# Side-chain replacements in a minibinder against a PepSY domain-containing protein

The target was a PepSY domain-containing protein from Chloroflexota.

Target sequence: MDPKTIKSISAQIYRQFPEMSGIAPKVRARPVPESQRAFKKPAAPTYLLNYQTKAALPEGKSISRWVRVVVDAQGKIIKITTSH

Starting binder sequence: SRRRRQIRRLRSILDSFLRKLSNGGDVSDRELAALERAARGLREVSRIASRAVRKYRRAMRKHGHGSPKARNRAVDEFIEAIFVLLDILDALDQ

Computed backbone of the complex, before any changes:
């Protein structure tokens, strides 16, 4: 995925979730199930961007906060889910 | 449909695991077994879930009380496996 597209998506995410500011997302293509791969007209690819940060807890434990963004190949946000 | 209900159940379980793990909590053996039961019949989901559950159980038995860094690594790895499972469920639901 194009770095400019990732930067554009990230700017939107940082505005909505300021606690994620400056965090580079992990990016990967979403898996395609075997039945969908057999389809003669395959679906357009989608991508997952995962923004994650941690806060310390006692005894070396941590709280993980995350924002998970599904986008199409053009960078249009399809879905956002969060840890709360 | 039966498949859509199964997918909704799996999402509910996986979201619950994410909340617990993200907040520093543990997932019990009973809860891990519930994920494996809910995944029955979905071959790729069941394979990935069983592998992730075995890895998490092993790590918690070995490191859960004595090594916070090792525990945190195991938790992070399980969270990543849960994200993979959610991705597969999203693809199946299309």
């Amino acid at each position: 995925m194009d770095p400019k597209t990732i930067k554009s998506i990230s700017a939107q995410i940082y505005r909505q979730f300021p606690e994620m500011s400056g965090i580079a997302p992990k990016v990967r293509a979403r898996p395609v199930p075997e039945s969908q791969r057999a389809f003669k007209k395959p679906a357009a690819p989608t991508y997952l961007l995962n923004y994650q940060t941690k806060a310390a807890l006692p005894e070396g434990k941590s709280i993980s906060r995350w924002v998970r963004v599904v986008v199409d190949a053009q960078g249009k946000i399809i879905k956002i889910t969060t840890s709360h | 449909s039966r498949r859509r209900r199964q997918i909704r159940r799996l999402r509910s379980i996986l979201d619950s695991f994410l909340r617990k793990l993200s907040n520093g909590g543990d997932v019990s053996d009973r809860e891990l077994a519930a994920l494996e039961r809910a995944a029955r019949g979905l071959r790729e989901v069941s394979r990935i879930a069983s592998r992730a559950v075995r890895k998490y159980r092993r790590a918690m038995r070995k490191h859960g009380h004595g090594s916070p860094k090792a525990r945190n690594r195991a938790v992070d790895e399980f969270i990543e496996a849960i994200f993979v499972l959610l991705d597969i469920l999203d693809a199946l639901d299309q």

All structures and changes in binding reported here were predicted, not measured.

## S22->D

Binder S22, in helix 1, packed against target S64 and hydrogen-bonded to its backbone and to target W66. The S22->D replacement decreased predicted affinity. No reliable binding pose emerged, possibly because a charged group fits poorly at this close contact.

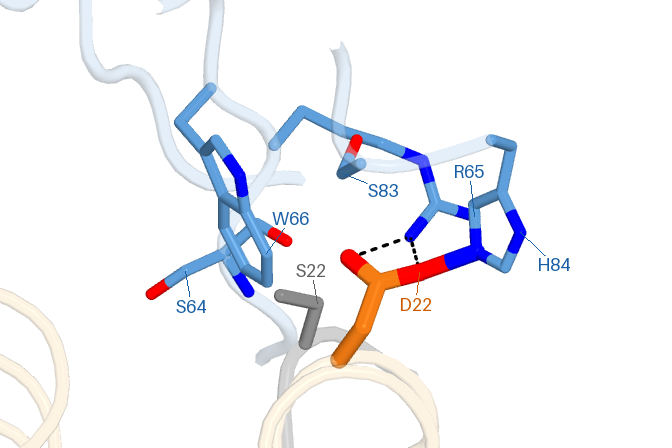
S22->D near target S64, R65 and W66, with the old side chain gray, the new one orange and target residues blue. The close-ups each come from a single predicted structure, whose polar contacts are dashed; a bond that most other predictions lack is treated as absent in the text.

## L18->F, R19->K and S22->I

In binder helix 1, L18 rested on target W66, R19 had no stable partner, and S22 contacted target S64 and W66. Predicted affinity after L18->F, R19->K and S22->I was reduced. The candidate could not be placed reliably. Added bulk at 18 and 22 may have crowded the target strand.

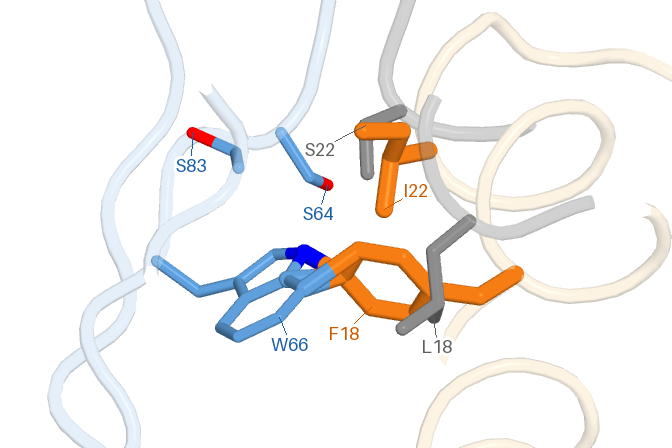
L18->F and S22->I with target S64, W66 and S83.

## R19->T, D87->H and A91->N

Binder R19 lacked a stable contact. In helix 4, D87 formed a salt bridge with target R68 and touched target P31, while A91 lay against target P33. Swapping in R19->T, D87->H and A91->N gave a weaker predicted binder, with an uncertain pose. Loss of the acid at 87 was a plausible but unisolated cause.

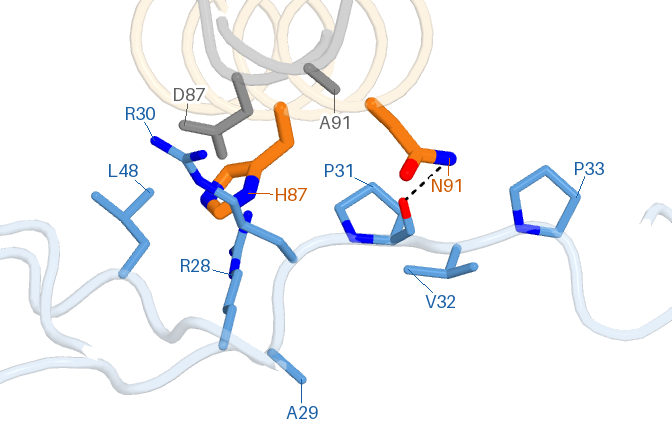
D87->H and A91->N beside target R30, P31 and P33.

## V84->D

Binder V84, in helix 4, only grazed target R28 and P31. The candidate with V84->D roughly matched the working design in predicted affinity and was not adopted. The aspartate formed a salt bridge with target R28, which perhaps only offset the cost of stripping water from the charges.

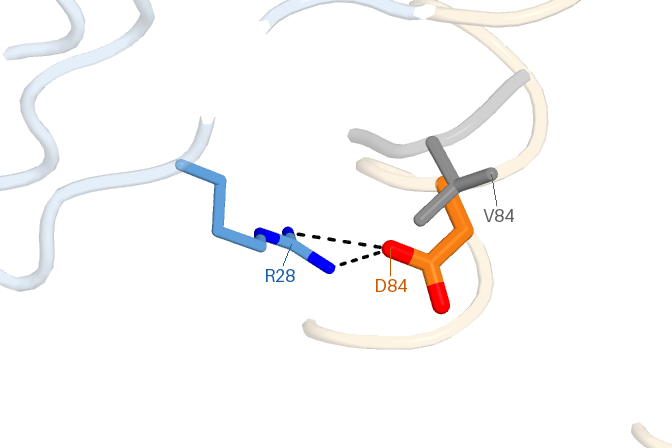
V84->D with target R28.

## E77->D

Binder E77, in helix 4, had no persistent target contact. With E77->D, predicted affinity was neither clearly raised nor lowered, and the working design was kept. D77 also found no partner, consistent with a position outside the interface. Elsewhere, binder S22 stopped packing on target S64 and binder N23 lost its hydrogen bond to target R65, without evident cost.

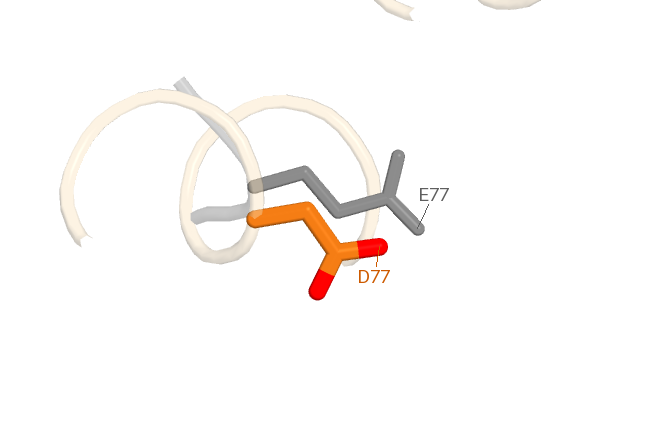
E77->D, with no target residue near enough to be drawn.

## V84->L

This candidate enlarged binder V84, which lay at the fringe of target R28 and P31. Introducing V84->L left predicted affinity about the same, and it was not retained. Leucine merely brushed target R28, apparently finding no pocket to fill, and binder E80 lost its salt bridge to that arginine.

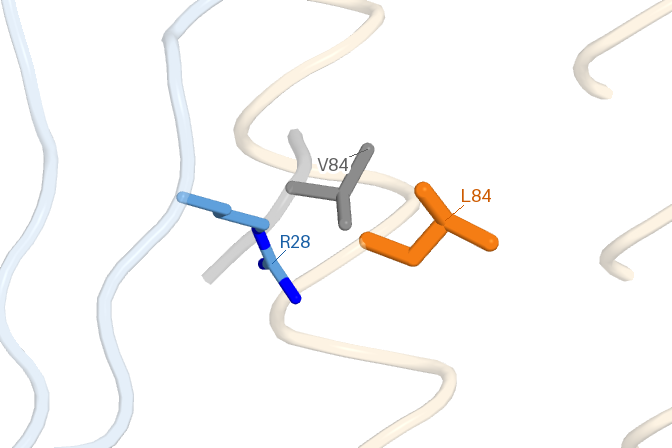
V84->L with target R28.

## L18->I, S22->D and N23->Q

Binder L18, S22 and N23 together contacted the target stretch of S64, R65 and W66. The L18->I, S22->D and N23->Q replacements decreased predicted affinity. No dependable pose was found. S22->D had done the same alone, so the other two replacements could not be judged.

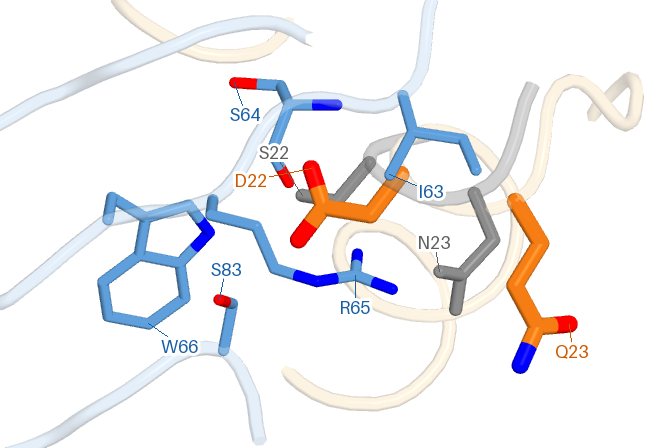
S22->D and N23->Q, laid onto the earlier design's pose, near target S64, R65 and W66.

## L18->I, I48->R and V84->D

Binder L18 packed against target W66, I48 in helix 3 had no stable contact, and V84 skimmed target R28 and P31. Predicted affinity after L18->I, I48->R and V84->D was greatly improved, and this candidate became the working design.

D84 now formed salt bridges with both target R28 and R68, I18 packed against target S83, and R48 lightly touched target P31. Binder G24 gained a backbone hydrogen bond to target S62, and binder E44 gained one to the backbone of target E34. Binder S22 no longer packed on target S64 or bonded to W66.

Because V84->D alone had been neutral, the gain probably required at least one other replacement, perhaps to seat the binder so that D84 reached both arginines.

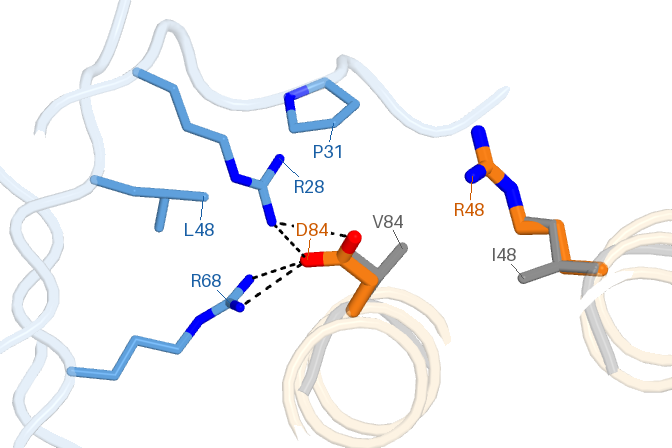
V84->D and I48->R with target R28, P31 and R68, the old binder laid onto the new pose.

## D87->E

In the new working design, binder D87 formed salt bridges with target R30, R68 and K79. Swapping in D87->E produced a weaker predicted binder. Glutamate kept both arginine partners and packed against target R30 and P31, but lost K79. Binder F83 also lost contact with target T81 and T82. The charge was unchanged, so the shorter aspartate probably fitted this basic cluster better.

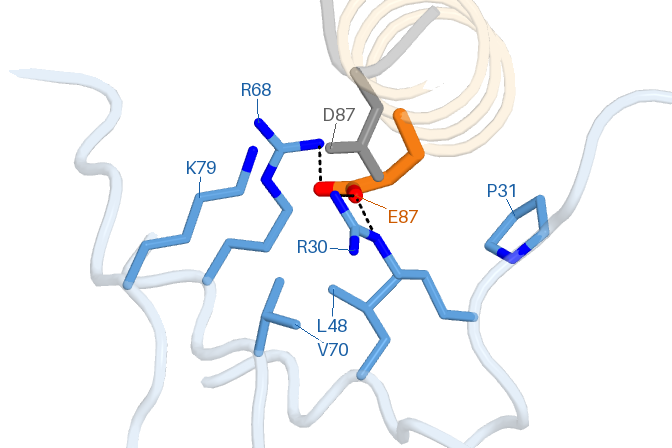
D87->E among target R30, P31, R68 and K79.

## E80->F, I88->A and D90->T

In binder helix 4, E80 paired with target K26 and packed on W66, I88 contacted target P33, and D90 paired with target K79. The candidate with E80->F, I88->A and D90->T was predicted to fall far short of the working design. Its placement was unresolved. Removing two acids from a basic target face probably contributed, as may the smaller side chain at 88.

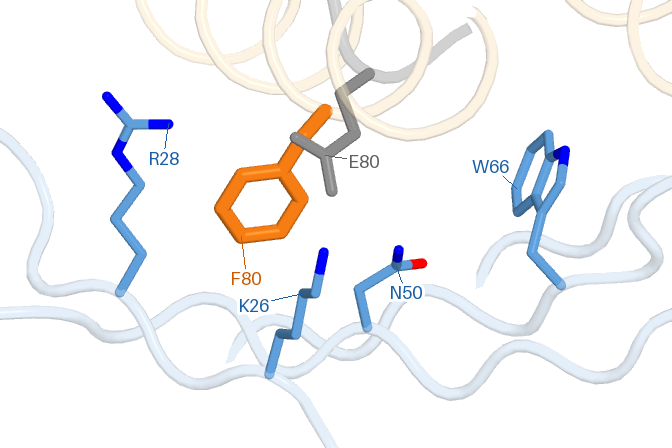
E80->F with target K26, R28, N50 and W66.

## D76->S

Binder D76, in helix 4, hydrogen-bonded to target Q52, formed a salt bridge with K54 and packed against W66. Relative to the working design, D76->S lowered predicted affinity. Serine preserved the target Q52 and W66 contacts but not the K54 bridge, suggesting that the negative charge mattered.

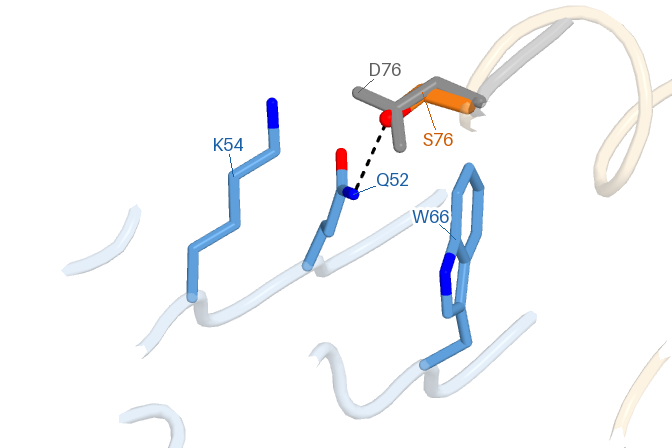
D76->S with target Q52, K54 and W66.

## N23->Y, D84->E and D90->E

Binder N23 hydrogen-bonded to target R65, D84 bridged target R28 and R68, and D90 paired with target K79. Introducing N23->Y, D84->E and D90->E lowered predicted affinity sharply.

Y23 packed against target I63 and E90 added a bridge to target R30, but E84 lost both arginines. The backbone bond from binder G24 to target S62 also disappeared. Glutamate may have been too long for position 84, although the tyrosine could also have disturbed the neighboring backbone pairing.

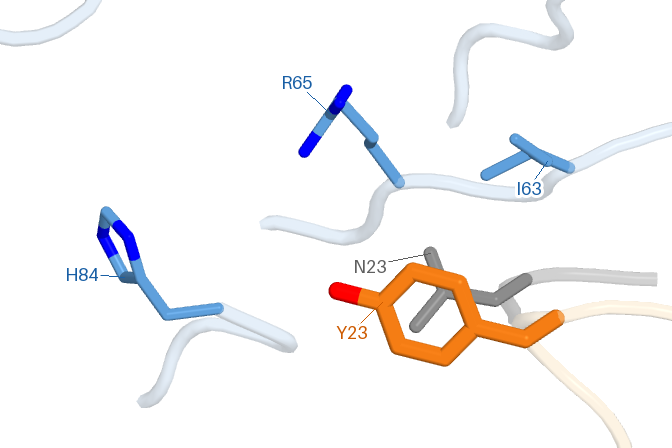
N23->Y with target I63, R65 and H84.

## E44->P

Binder E44, in helix 3, touched target P33 and E34 and hydrogen-bonded to the E34 backbone, while bringing two negative charges close together. The E44->P replacement did not appreciably alter predicted affinity and was not kept. Proline made no lasting target contact. The lost interactions may have been minor, or balanced by relief of the repulsion.

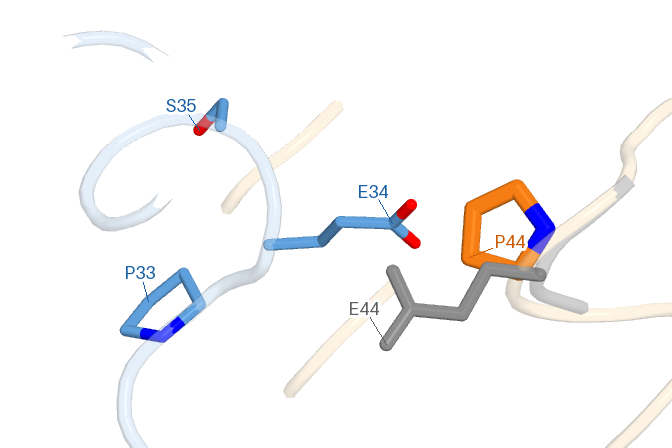
E44->P near target P33, E34 and S35.

## D15->R

Binder D15, in helix 1, had no stable target partner. Predicted affinity after D15->R was improved, and the replacement was carried into the working design. Arginine made only glancing contact with target T81 and T82, while binder D87 gained packing against target R68. These small changes did not clearly explain the gain.

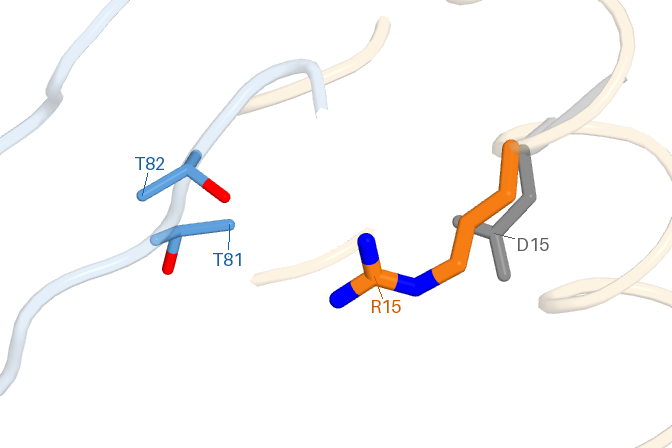
D15->R with target T81 and T82.

## R15->D, I18->L and D84->V

Binder R15 grazed target T81 and T82, I18 packed against target S83, and D84 bridged target R28 and R68. Swapping in R15->D, I18->L and D84->V, all starting residues, gave a much weaker predicted binder.

The pose shifted. L18 returned to target W66, V84 formed no bridges, and binder D76 lost target Q52 and W66. Since R48 was still present, it apparently could not sustain the earlier gain alone.

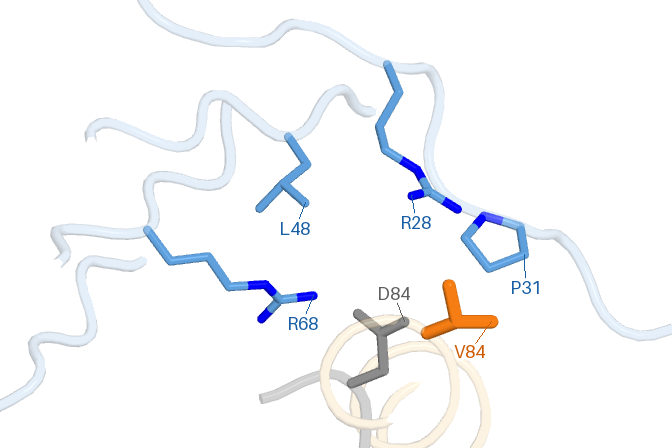
D84->V with target R28, P31 and R68.

## E44->I, D76->H and F83->Q

Binder E44 touched target P33, and D76 contacted target Q52, K54 and W66. Binder F83, in helix 4, packed against target W66, R68, T81, T82 and S83. The candidate with E44->I, D76->H and F83->Q was predicted to bind far more weakly than the working design.

The binder moved on the target. I44 still touched target P33, but H76 lost K54 and W66. Q83 kept target W66 and hydrogen-bonded to R68, yet no longer reached T81, T82 or S83. Losing the broad aromatic contact and the acid at 76 probably both contributed.

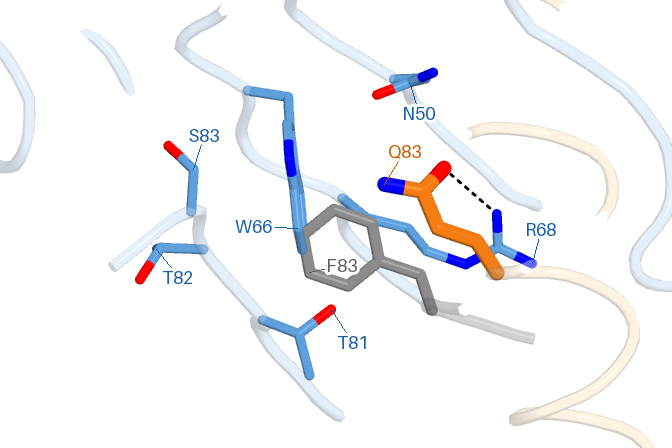
F83->Q with target W66, R68, T81, T82 and S83.

## I18->Y, E44->A and D84->V

Binder I18 lay against target S83, E44 against target P33, and D84 between target R28 and R68. With I18->Y, E44->A and D84->V, predicted affinity was greatly lowered. No trustworthy pose was obtained. Loss of the D84 bridges and the bulk of tyrosine were likelier causes than the replacement at 44, which had tolerated proline.

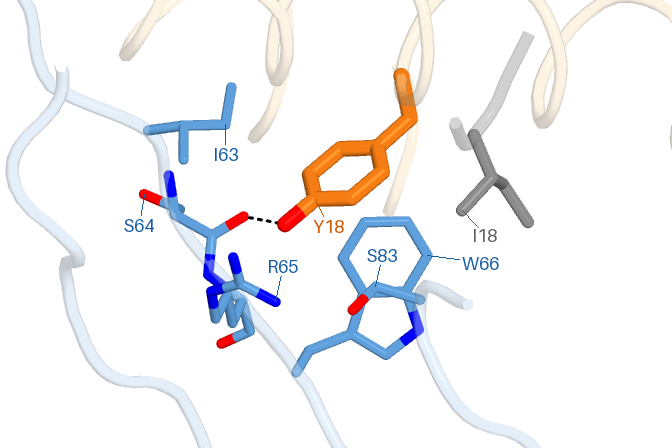
I18->Y near target S64, R65, W66 and S83.

## Final design and target preferences

The best design carried D15->R, L18->I, I48->R and V84->D. It was predicted to bind far better than the starting design, with a confidently modelled interface.

Final binder sequence: SRRRRQIRRLRSILRSFIRKLSNGGDVSDRELAALERAARGLREVSRRASRAVRKYRRAMRKHGHGSPKARNRAVDEFIEAIFDLLDILDALDQ

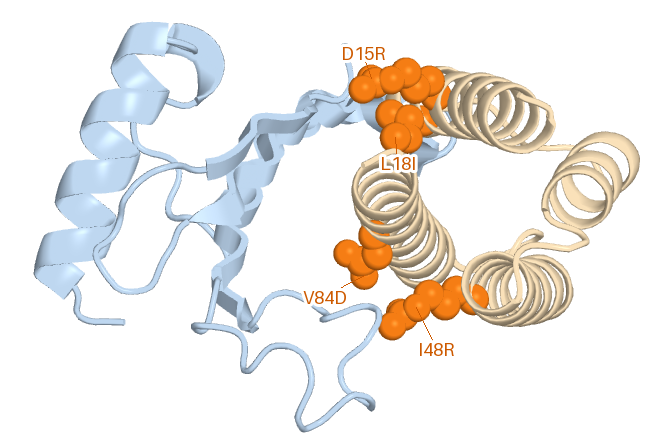
The final complex, with the target pale blue, the binder pale orange and side chains differing from the start as orange spheres.

The predictions favored an acidic face on binder helix 4, matched to the target's basic residues: D76 with target K54, D84 with R28 and R68, D87 with R30, R68 and K79, and D90 with K79. Aspartate was preferred to glutamate at 87 and possibly at 84, where its benefit appeared only alongside other replacements. Binder F83 supplied a broad aromatic contact, joining I79 and E80 against target W66.

A second contact region paired the backbones of binder S22 and G24 with target S64 and S62. Nearby, the predictions favored serine at 22, arginine at 15 and, less certainly, isoleucine at 18. Binder positions 44 and 77 tolerated the single replacements tried.

The predictions argued against removing the acid at 76, lengthening the one at 87, or placing aspartate at 22. Bulky residues at 18, 22 or 23, a polar residue at 83 and loss of the other interface acids also appeared unfavorable, but were tested only in combination.